# Antibody variants against a RidA family protein

The target is a RidA family protein from Alphaproteobacteria. Its site combines a strand, the loop and helix that follow it, a tyrosine-bearing loop and part of another helix.

Target sequence: MATKKPTRQFIQLSEGELNYAMSRAVVQGDWCFVSGTMGYDYKKQELPESAAQQAMNTFTNIRQALDAAGFELGHTVRVQYTVSDRKYVKEVLPIIKAHFDKILPAATMVLAEMVDPKGKIEIEVTCFKGA

Starting antibody Fv: VH: EVQLVQSGAEVKKPGSSVKVSCKASGYTFNKHTISWVRQAPGQGLEWMGEIVPIFDTAYYAQKFQGRVTITADESTSTAYMELSSLRSEDTAVYYCARGNQEFPGFAYWGQGTLVTVSS VL: NFMLTQPHSVSESPGKTVTISCTRSSGSIKANAVQWYQQRPGSAPTTVIYRWEYRASGVPDRFSGSIDSSSNSASLTISGLKTEDEADYYCQSHESRVKPKVFGGGTKLTVL

Structure prediction before any mutation:
């Protein structure tokens, strides 16, 4: 007897996710959707000053969320970057390249302010394992 | 600095109610949740419920649903927990604790309020 | 709806290392963050570890947290034990999509 309805899995790693009606990541079948992620340093409990350090931390935080979901960064098929000011783009591009150079996801980058006014970059990824 | 200061110890009769206060200071009150956790003598920690002040919304553990009411007064930066229909097994130390929207766990705890229920 | 199981007590000599386990009965230990609290007699709990591995402010480097996906467990490790580490230790987590927080039953650490 075959039943094939994959259960939706919710990854929730902080207090605020449920309070603001969200998850860190949602798994549905072969797909994982990671919420917009910022470069908080969970060791120091702060958002660092430089856009480069925020970008590095953001990828660390995304990898942690993906690991919790049973995925890895190599599964990324779609990414969106939100950068708070054009002047930070040159600073974050080398970091983006270091993580995605061999993965090559479909991408959008936009300029916009984040809800946290100290935020300089926010990244969301969508991952697929099915081939 | 963040502080949570609770109201003093209470002695109550079975069937009555108790209302414990938790005055918060050192942060913007509605940015973070306040949870209530109790500990019966010689026992472990038990989560009772929480208030999310920015949404004025409370959530309760199933065990206490219908007996506990958690509220907040933003103007005084104070959370309240009221437990009704008290039984002797409700004798415990009651703590308030602050959650953090971004960093999990309860980084700050009140000093605790002993509630004794005796006939 | 799940449980976090801890040993009732552990003991070890000053200067040695102890590990306190916290095993989750259902759902993945990785899906929801695990915290560790220390409670000395007569005092409120204090956070020592949050989000599986990060030390709270002021907590010495000899405290560390880890997880093991194969056993579905978290661990608190205290090296270089001091008599001041004698306390009750609780792990805590939650289940996705629900508000209730779940504490482990607690472990009494005795430093002999």
């Amino acid at each position: 007897m075959a039943t094939k309805k994959p259960t939706r899995q919710f990854i929730q790693l902080s207090e605020g996710e449920l309070n603001y009606a969200m998850s860190r990541a949602v798994v549905q079948g072969d797909w994982c959707f990671v919420s917009g992620t910022m470069g908080y340093d969970y060791k120091k409990q702060e958002l660092p000053e430089s856009a480069a350090q925020q970008a590095m931390n953001t990828f660390t935080n995304i990898r942690q969320a993906l690991d919790a979901a049973g995925f890895e960064l190599g599964h990324t098929v779609r990414v969106q970057y939100t950068v708070s000011d054009r002047k930070y783009v040159k600073e974050v591009l080398p970091i983006i390249k270091a993580h995605f150079d061999k993965i090559l996801p479909a991408a959008t980058m936009v300029l916009a302010e984040m809800v946290d006014p100290k935020g300089k970059i926010e990244i969301e990824v969508t991952c697929f394992k099915g081939a | 600095e963040v502080q949570l200061v609770q109201s003093g110890a209470e002695v109550k009769k079975p069937g009555s109610s108790v209302k414990v206060s938790c005055k918060a200071s050192g942060y913007t009150f509605n940015k973070h949740t306040i949870s209530w956790v109790r500990q019966a003598p010689g026992q472990g920690l038990e989560w009772m419920g929480e208030i999310v002040p920015i949404f004025d919304t409370a959530y309760y553990a199933q065990k206490f649903q219908g007996r506990v009411t958690i509220t907040a007064d933003e103007s005084t930066s104070t959370a309240y927990m009221e437990l009704s229909s008290l039984r002797s097994e409700d004798t415990a130390v009651y703590y308030c604790a602050r959650g953090n929207q971004e960093f999990p766990g309860f980084a700050y705890w009140g000093q605790g309020t002993l509630v004794t229920v005796s006939s | 709806n799940f449980m976090l199981t801890q040993p009732h007590s552990v003991s070890e000599s000053p200067g040695k290392t102890v590990t306190i386990s916290c095993t989750r009965s259902s759902g993945s230990i990785k899906a929801n963050a695990v915290q560790w609290y220390q409670q000395r007699p007569g005092s409120a709990p204090t956070t020592v570890i949050y989000r599986w591995e990060y030390r709270a402010s002021g907590v010495p480097d000899r405290f560390s947290g880890s997880i093991d996906s194969s056993s579905n467990s978290a661990s608190l490790t205290i090296s270089g034990l001091k008599t001041e580490d004698e306390a009750d230790y609780y792990c805590q987590s939650h289940e996705s999509r629900v508000k209730p927080k779940v504490f482990g039953g607690g472990t009494k650490l005795t430093v002999l």

All structures and binding outcomes here come from computation, and none has been measured. Numbering is sequential along each chain, and residues without a chain label belong to the target. Each step is compared with the reference, the best design so far.

## 1. Light-chain S28N

Light-chain Ser28, in CDR-L1, has no stable target contact. The swap is predicted to strengthen binding and is kept. Asparagine hydrogen-bonds to the Ala68 backbone, probably thanks to its longer reach, although light-chain Lys30 loses its bond to the Asp67 backbone.

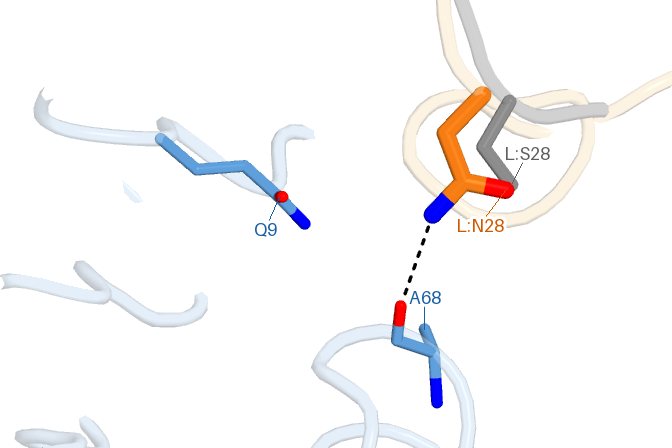
Light-chain S28N near Gln9 and Ala68, with the old side chain gray, the new one orange and target residues blue. The close-ups each come from a single predicted structure, whose polar contacts are dashed; a bond that most other predictions lack is treated as absent in the text.

## 2. Heavy-chain E102F

Heavy-chain Glu102, in CDR-H3, rests against Tyr40. The result is a predicted gain and becomes the reference. Phenylalanine reaches Tyr40, Tyr42 and Gln45, and this broader packing may outweigh the bonds lost between heavy-chain Gln101 and Gly16.

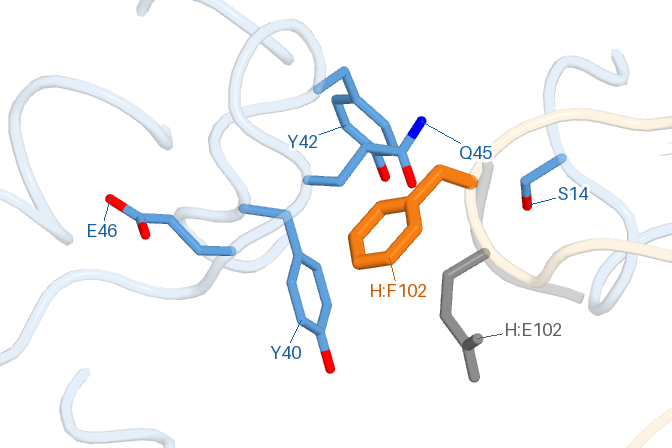
Heavy-chain E102F beside Tyr40, Tyr42 and Gln45.

## 3. Heavy-chain F103Y + light-chain W52Y

Heavy-chain Phe103 grazes Leu13, Ser14, Glu15 and Gln45, while light-chain Trp52, in CDR-L2, lies against Leu13. This variant is a better predicted binder, and both swaps carry forward. Neither tyrosine makes firm contact, so any explanation is indirect: light-chain Asn28 gains a bond to Gln9, and light-chain Ala33 meets Leu13.

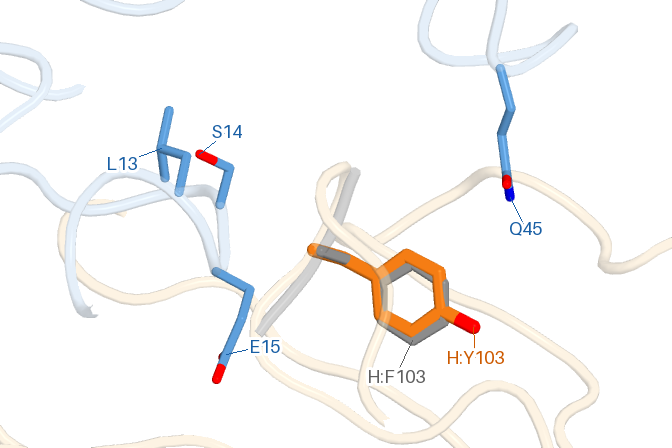
Heavy-chain F103Y with Leu13, Ser14, Glu15 and Gln45.

## 4. Light-chain Y50L + Y52V + K99T

Light-chain Tyr50, a framework residue, hydrogen-bonds to Gln45 and the backbones of Tyr42 and Lys43. Light-chain Tyr52 brushes Leu13, and light-chain Lys99, in CDR-L3, contacts Leu18 and bonds to Asn19. A large predicted loss follows, so the reference stands. None of the shorter replacements holds a contact, which probably explains the result, though their shares cannot be separated.

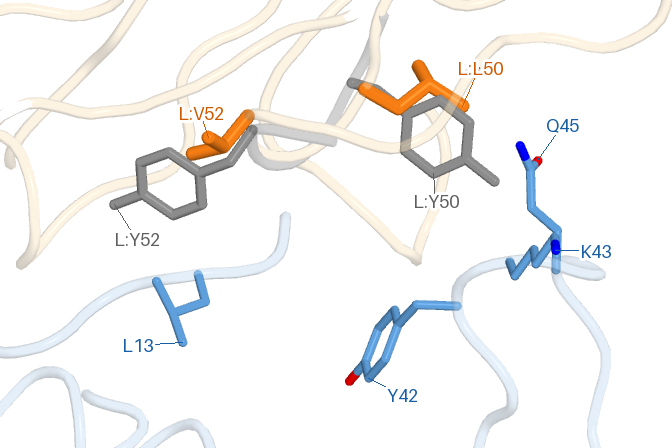
Light-chain Y50L + Y52V near Leu13, Tyr42, Lys43 and Gln45.

## 5. Heavy-chain F102D + P104V + light-chain R97G

Heavy-chain Phe102 covers Tyr40, Tyr42 and Gln45, and heavy-chain Pro104 meets Leu13 and Ser14. Light-chain Arg97 leans on Phe10 and bonds to Gln12 through its backbone. Together the swaps are predicted to strengthen binding, and all are kept.

Aspartate hydrogen-bonds to Tyr40 and Gln45 while still touching both tyrosines. Valine sits against Ser14 and Leu18, and glycine retains the Gln12 bond. Glu15 gains a backbone bond with heavy-chain Tyr103 and no longer lies near the like charge of heavy-chain Glu50. Better polar pairing may be responsible, but no single swap can be credited.

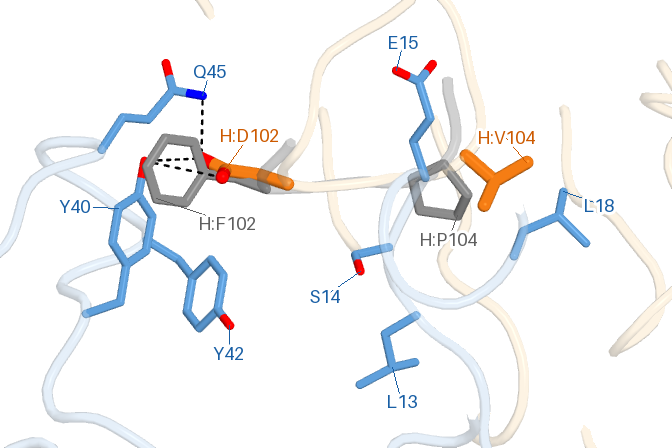
Heavy-chain F102D + P104V among Ser14, Leu18, Tyr40, Tyr42 and Gln45.

## 6. Heavy-chain V104M + light-chain A31V

Heavy-chain Val104 touches Ser14 and Leu18, while light-chain Ala31 contacts Ile11 and pairs backbones with Gln12. The variant is a poorer predicted binder and is dropped. The new valine preserves alanine's contacts, but methionine trades Ser14 for Glu15, which again lies near heavy-chain Glu50. Added bulk at either position may shift the fit.

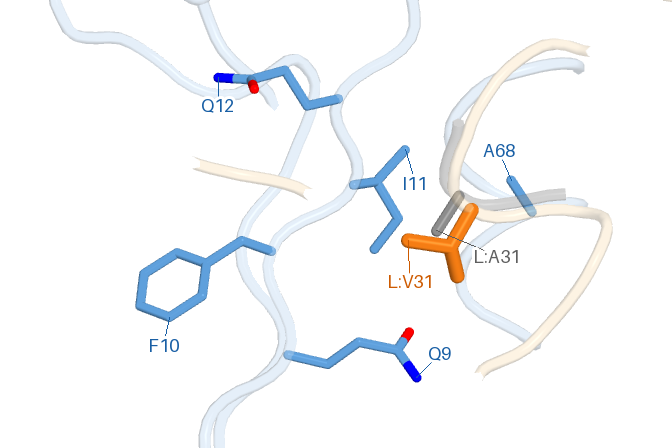
Light-chain A31V beside Ile11 and Gln12.

## 7. Heavy-chain Y103F

Heavy-chain Tyr103 shares a backbone hydrogen bond with Glu15. Predicted binding is essentially unchanged, and the reference stays. Phenylalanine makes the same bond, suggesting that the hydroxyl is dispensable.

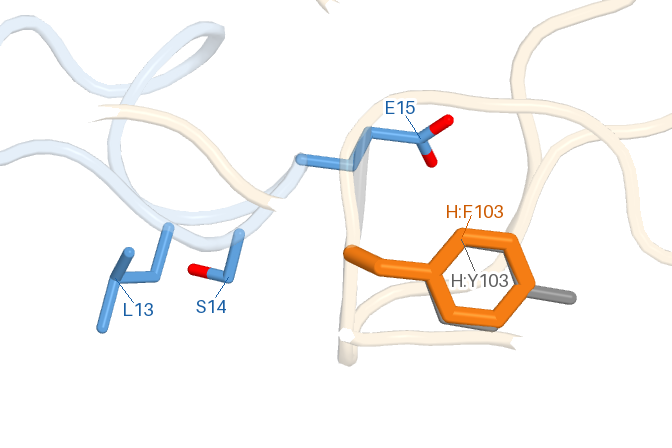
Heavy-chain Y103F near Leu13, Ser14 and Glu15.

## 8. Heavy-chain Y103K

Lysine replaces the same tyrosine, the backbone partner of Glu15. This is predicted to weaken binding greatly and is not kept. Lysine bonds to Gln45 instead, and heavy-chain contacts with Asn19 disappear. The ring may help seat CDR-H3 in a way that a flexible, charged side chain cannot.

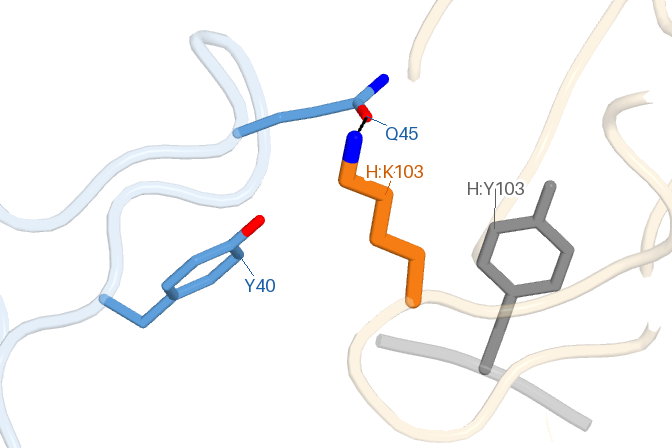
Heavy-chain Y103K near Tyr40 and Gln45, with the old binder overlaid on the new pose.

## 9. Heavy-chain G99Y

Heavy-chain Gly99, in CDR-H3, only skims Glu15. The swap brings a predicted loss and is set aside. Tyrosine presses against Glu15, while heavy-chain hydrogen bonds to Asn19, Tyr40 and Gln45 are lost. The ring probably crowds its neighbours.

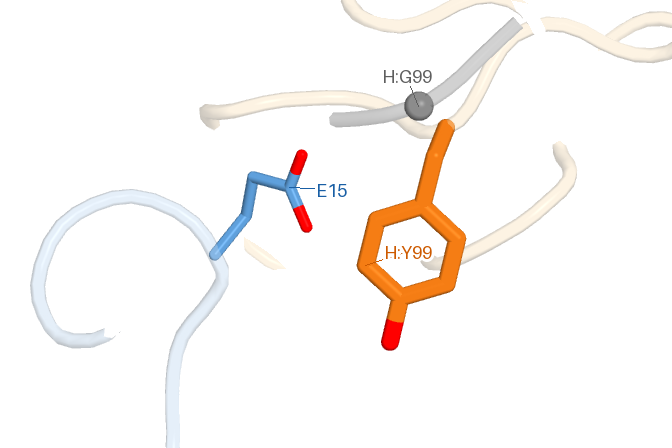
Heavy-chain G99Y beside Glu15.

## 10. Heavy-chain Y103F + light-chain E95K

Heavy-chain Tyr103 pairs with the Glu15 backbone, and light-chain Glu95, in CDR-L3, hardly reaches Gln12. Predicted binding stays about level, leaving the reference in place. The contacts are also unchanged, so the charge reversal seems too peripheral to matter.

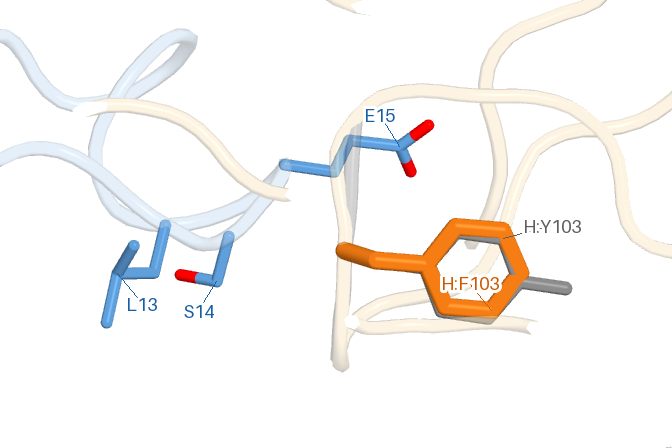
Heavy-chain Y103F with Leu13, Ser14 and Glu15.

## 11. Light-chain S96D

Light-chain Ser96 hydrogen-bonds to the Phe10 backbone and nestles against Phe10 and Gln12. The swap is predicted to weaken binding, so serine stays. Aspartate still touches Phe10 but loses the bond, plausibly because it cannot donate a hydrogen as a hydroxyl does.

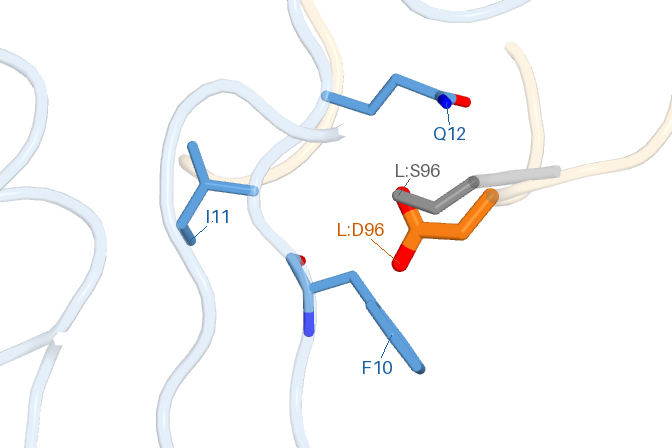
Light-chain S96D beside Phe10, Ile11 and Gln12.

## 12. Light-chain N28M + H94V

Light-chain Asn28 bonds to Gln9 and the Ala68 backbone, and light-chain His94, in CDR-L3, bonds to Gln12. The pair makes a much poorer predicted binder and is discarded. Methionine merely grazes Ala68, and valine has no lasting contact. Neither side chain can replace the hydrogen bonds, a likely cause of the joint loss.

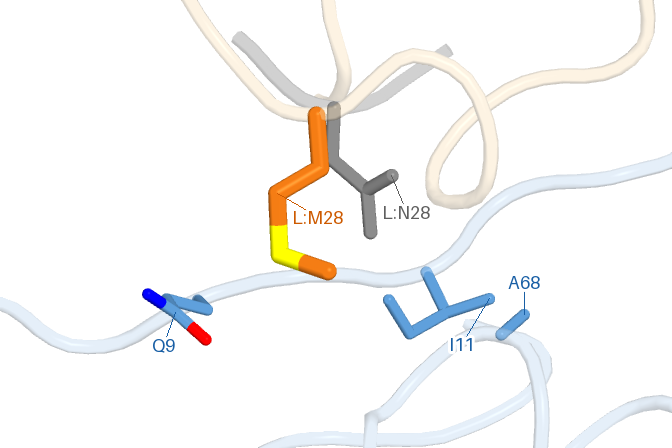
Light-chain N28M near Gln9, Ile11 and Ala68.

## 13. Heavy-chain Y103H + light-chain E95Y + S96D

Heavy-chain Tyr103 and light-chain Ser96 bond to the backbones of Glu15 and Phe10 respectively, while light-chain Glu95 brushes Gln12. The predicted loss is large, and the reference holds. Both bonds vanish, and all three new residues make only glancing contact. The loss exceeds that of light-chain S96D alone, suggesting that at least one other swap contributes.

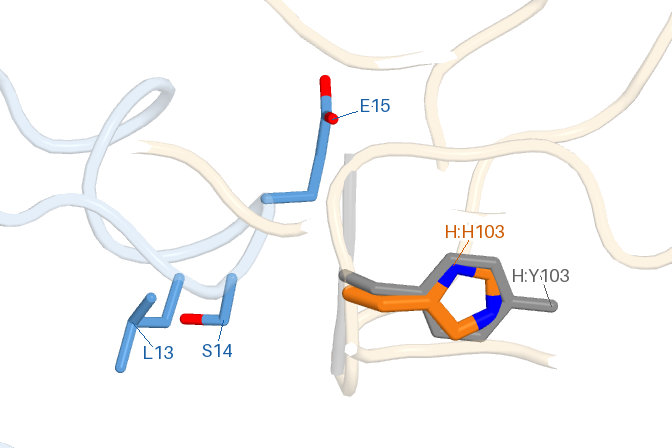
Heavy-chain Y103H near Leu13, Ser14 and Glu15.

## 14. Heavy-chain G99S

Heavy-chain Gly99 has only marginal contact with Glu15. There is no clear predicted change, and glycine is retained. Serine appears small enough to fit and hydrogen-bonds to Glu15, though that bond may only repay the cost of displacing water.

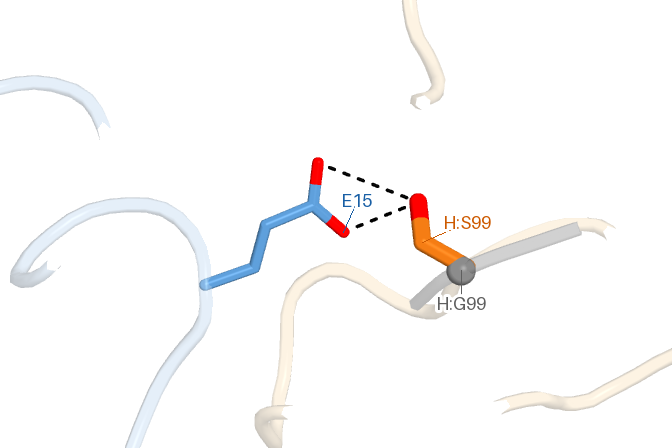
Heavy-chain G99S beside Glu15.

## The best design and what the predictions favor

The step 5 design is the best overall and a far better predicted binder than the start. It carries heavy-chain E102D + F103Y + P104V and light-chain S28N + W52Y + R97G.

Final sequence: VH: EVQLVQSGAEVKKPGSSVKVSCKASGYTFNKHTISWVRQAPGQGLEWMGEIVPIFDTAYYAQKFQGRVTITADESTSTAYMELSSLRSEDTAVYYCARGNQDYVGFAYWGQGTLVTVSS VL: NFMLTQPHSVSESPGKTVTISCTRSSGNIKANAVQWYQQRPGSAPTTVIYRYEYRASGVPDRFSGSIDSSSNSASLTISGLKTEDEADYYCQSHESGVKPKVFGGGTKLTVL

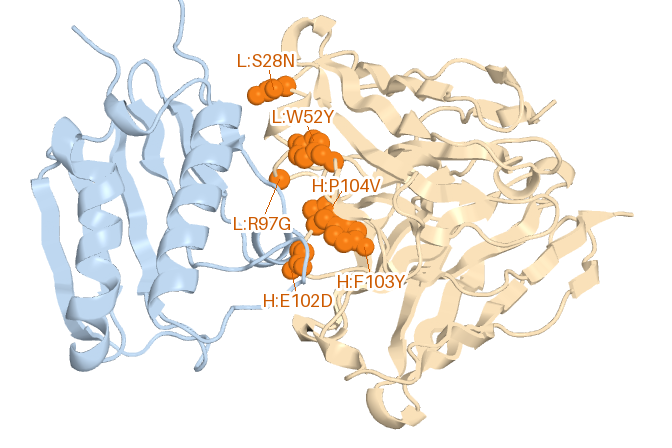
The final complex, with the target pale blue, the binder pale orange and side chains that differ from the start as orange spheres.

Along the target's Gln9 to Gln12 stretch, the predictions favor polar hydrogen-bonding partners: light-chain Asn28 and Ser96, and probably light-chain His94. The loop from Tyr40 to Gln45 is held by light-chain Tyr50 and heavy-chain position 102, where phenylalanine outperforms glutamate and aspartate succeeds alongside other swaps. Around Glu15, Leu18 and Asn19, the favored pattern is glycine or serine at heavy-chain 99 and tyrosine or phenylalanine at heavy-chain 103. Heavy-chain Val104 and light-chain Lys99 complete that patch.

The predictions argue against bulk at heavy-chain 99, lysine at heavy-chain 103 and aspartate at light-chain 96. On the evidence of combined swaps only, they also disfavor enlarging heavy-chain Val104 and light-chain Ala31, or removing the hydrogen-bonding side chains at light-chain 28, 50, 94 and 99.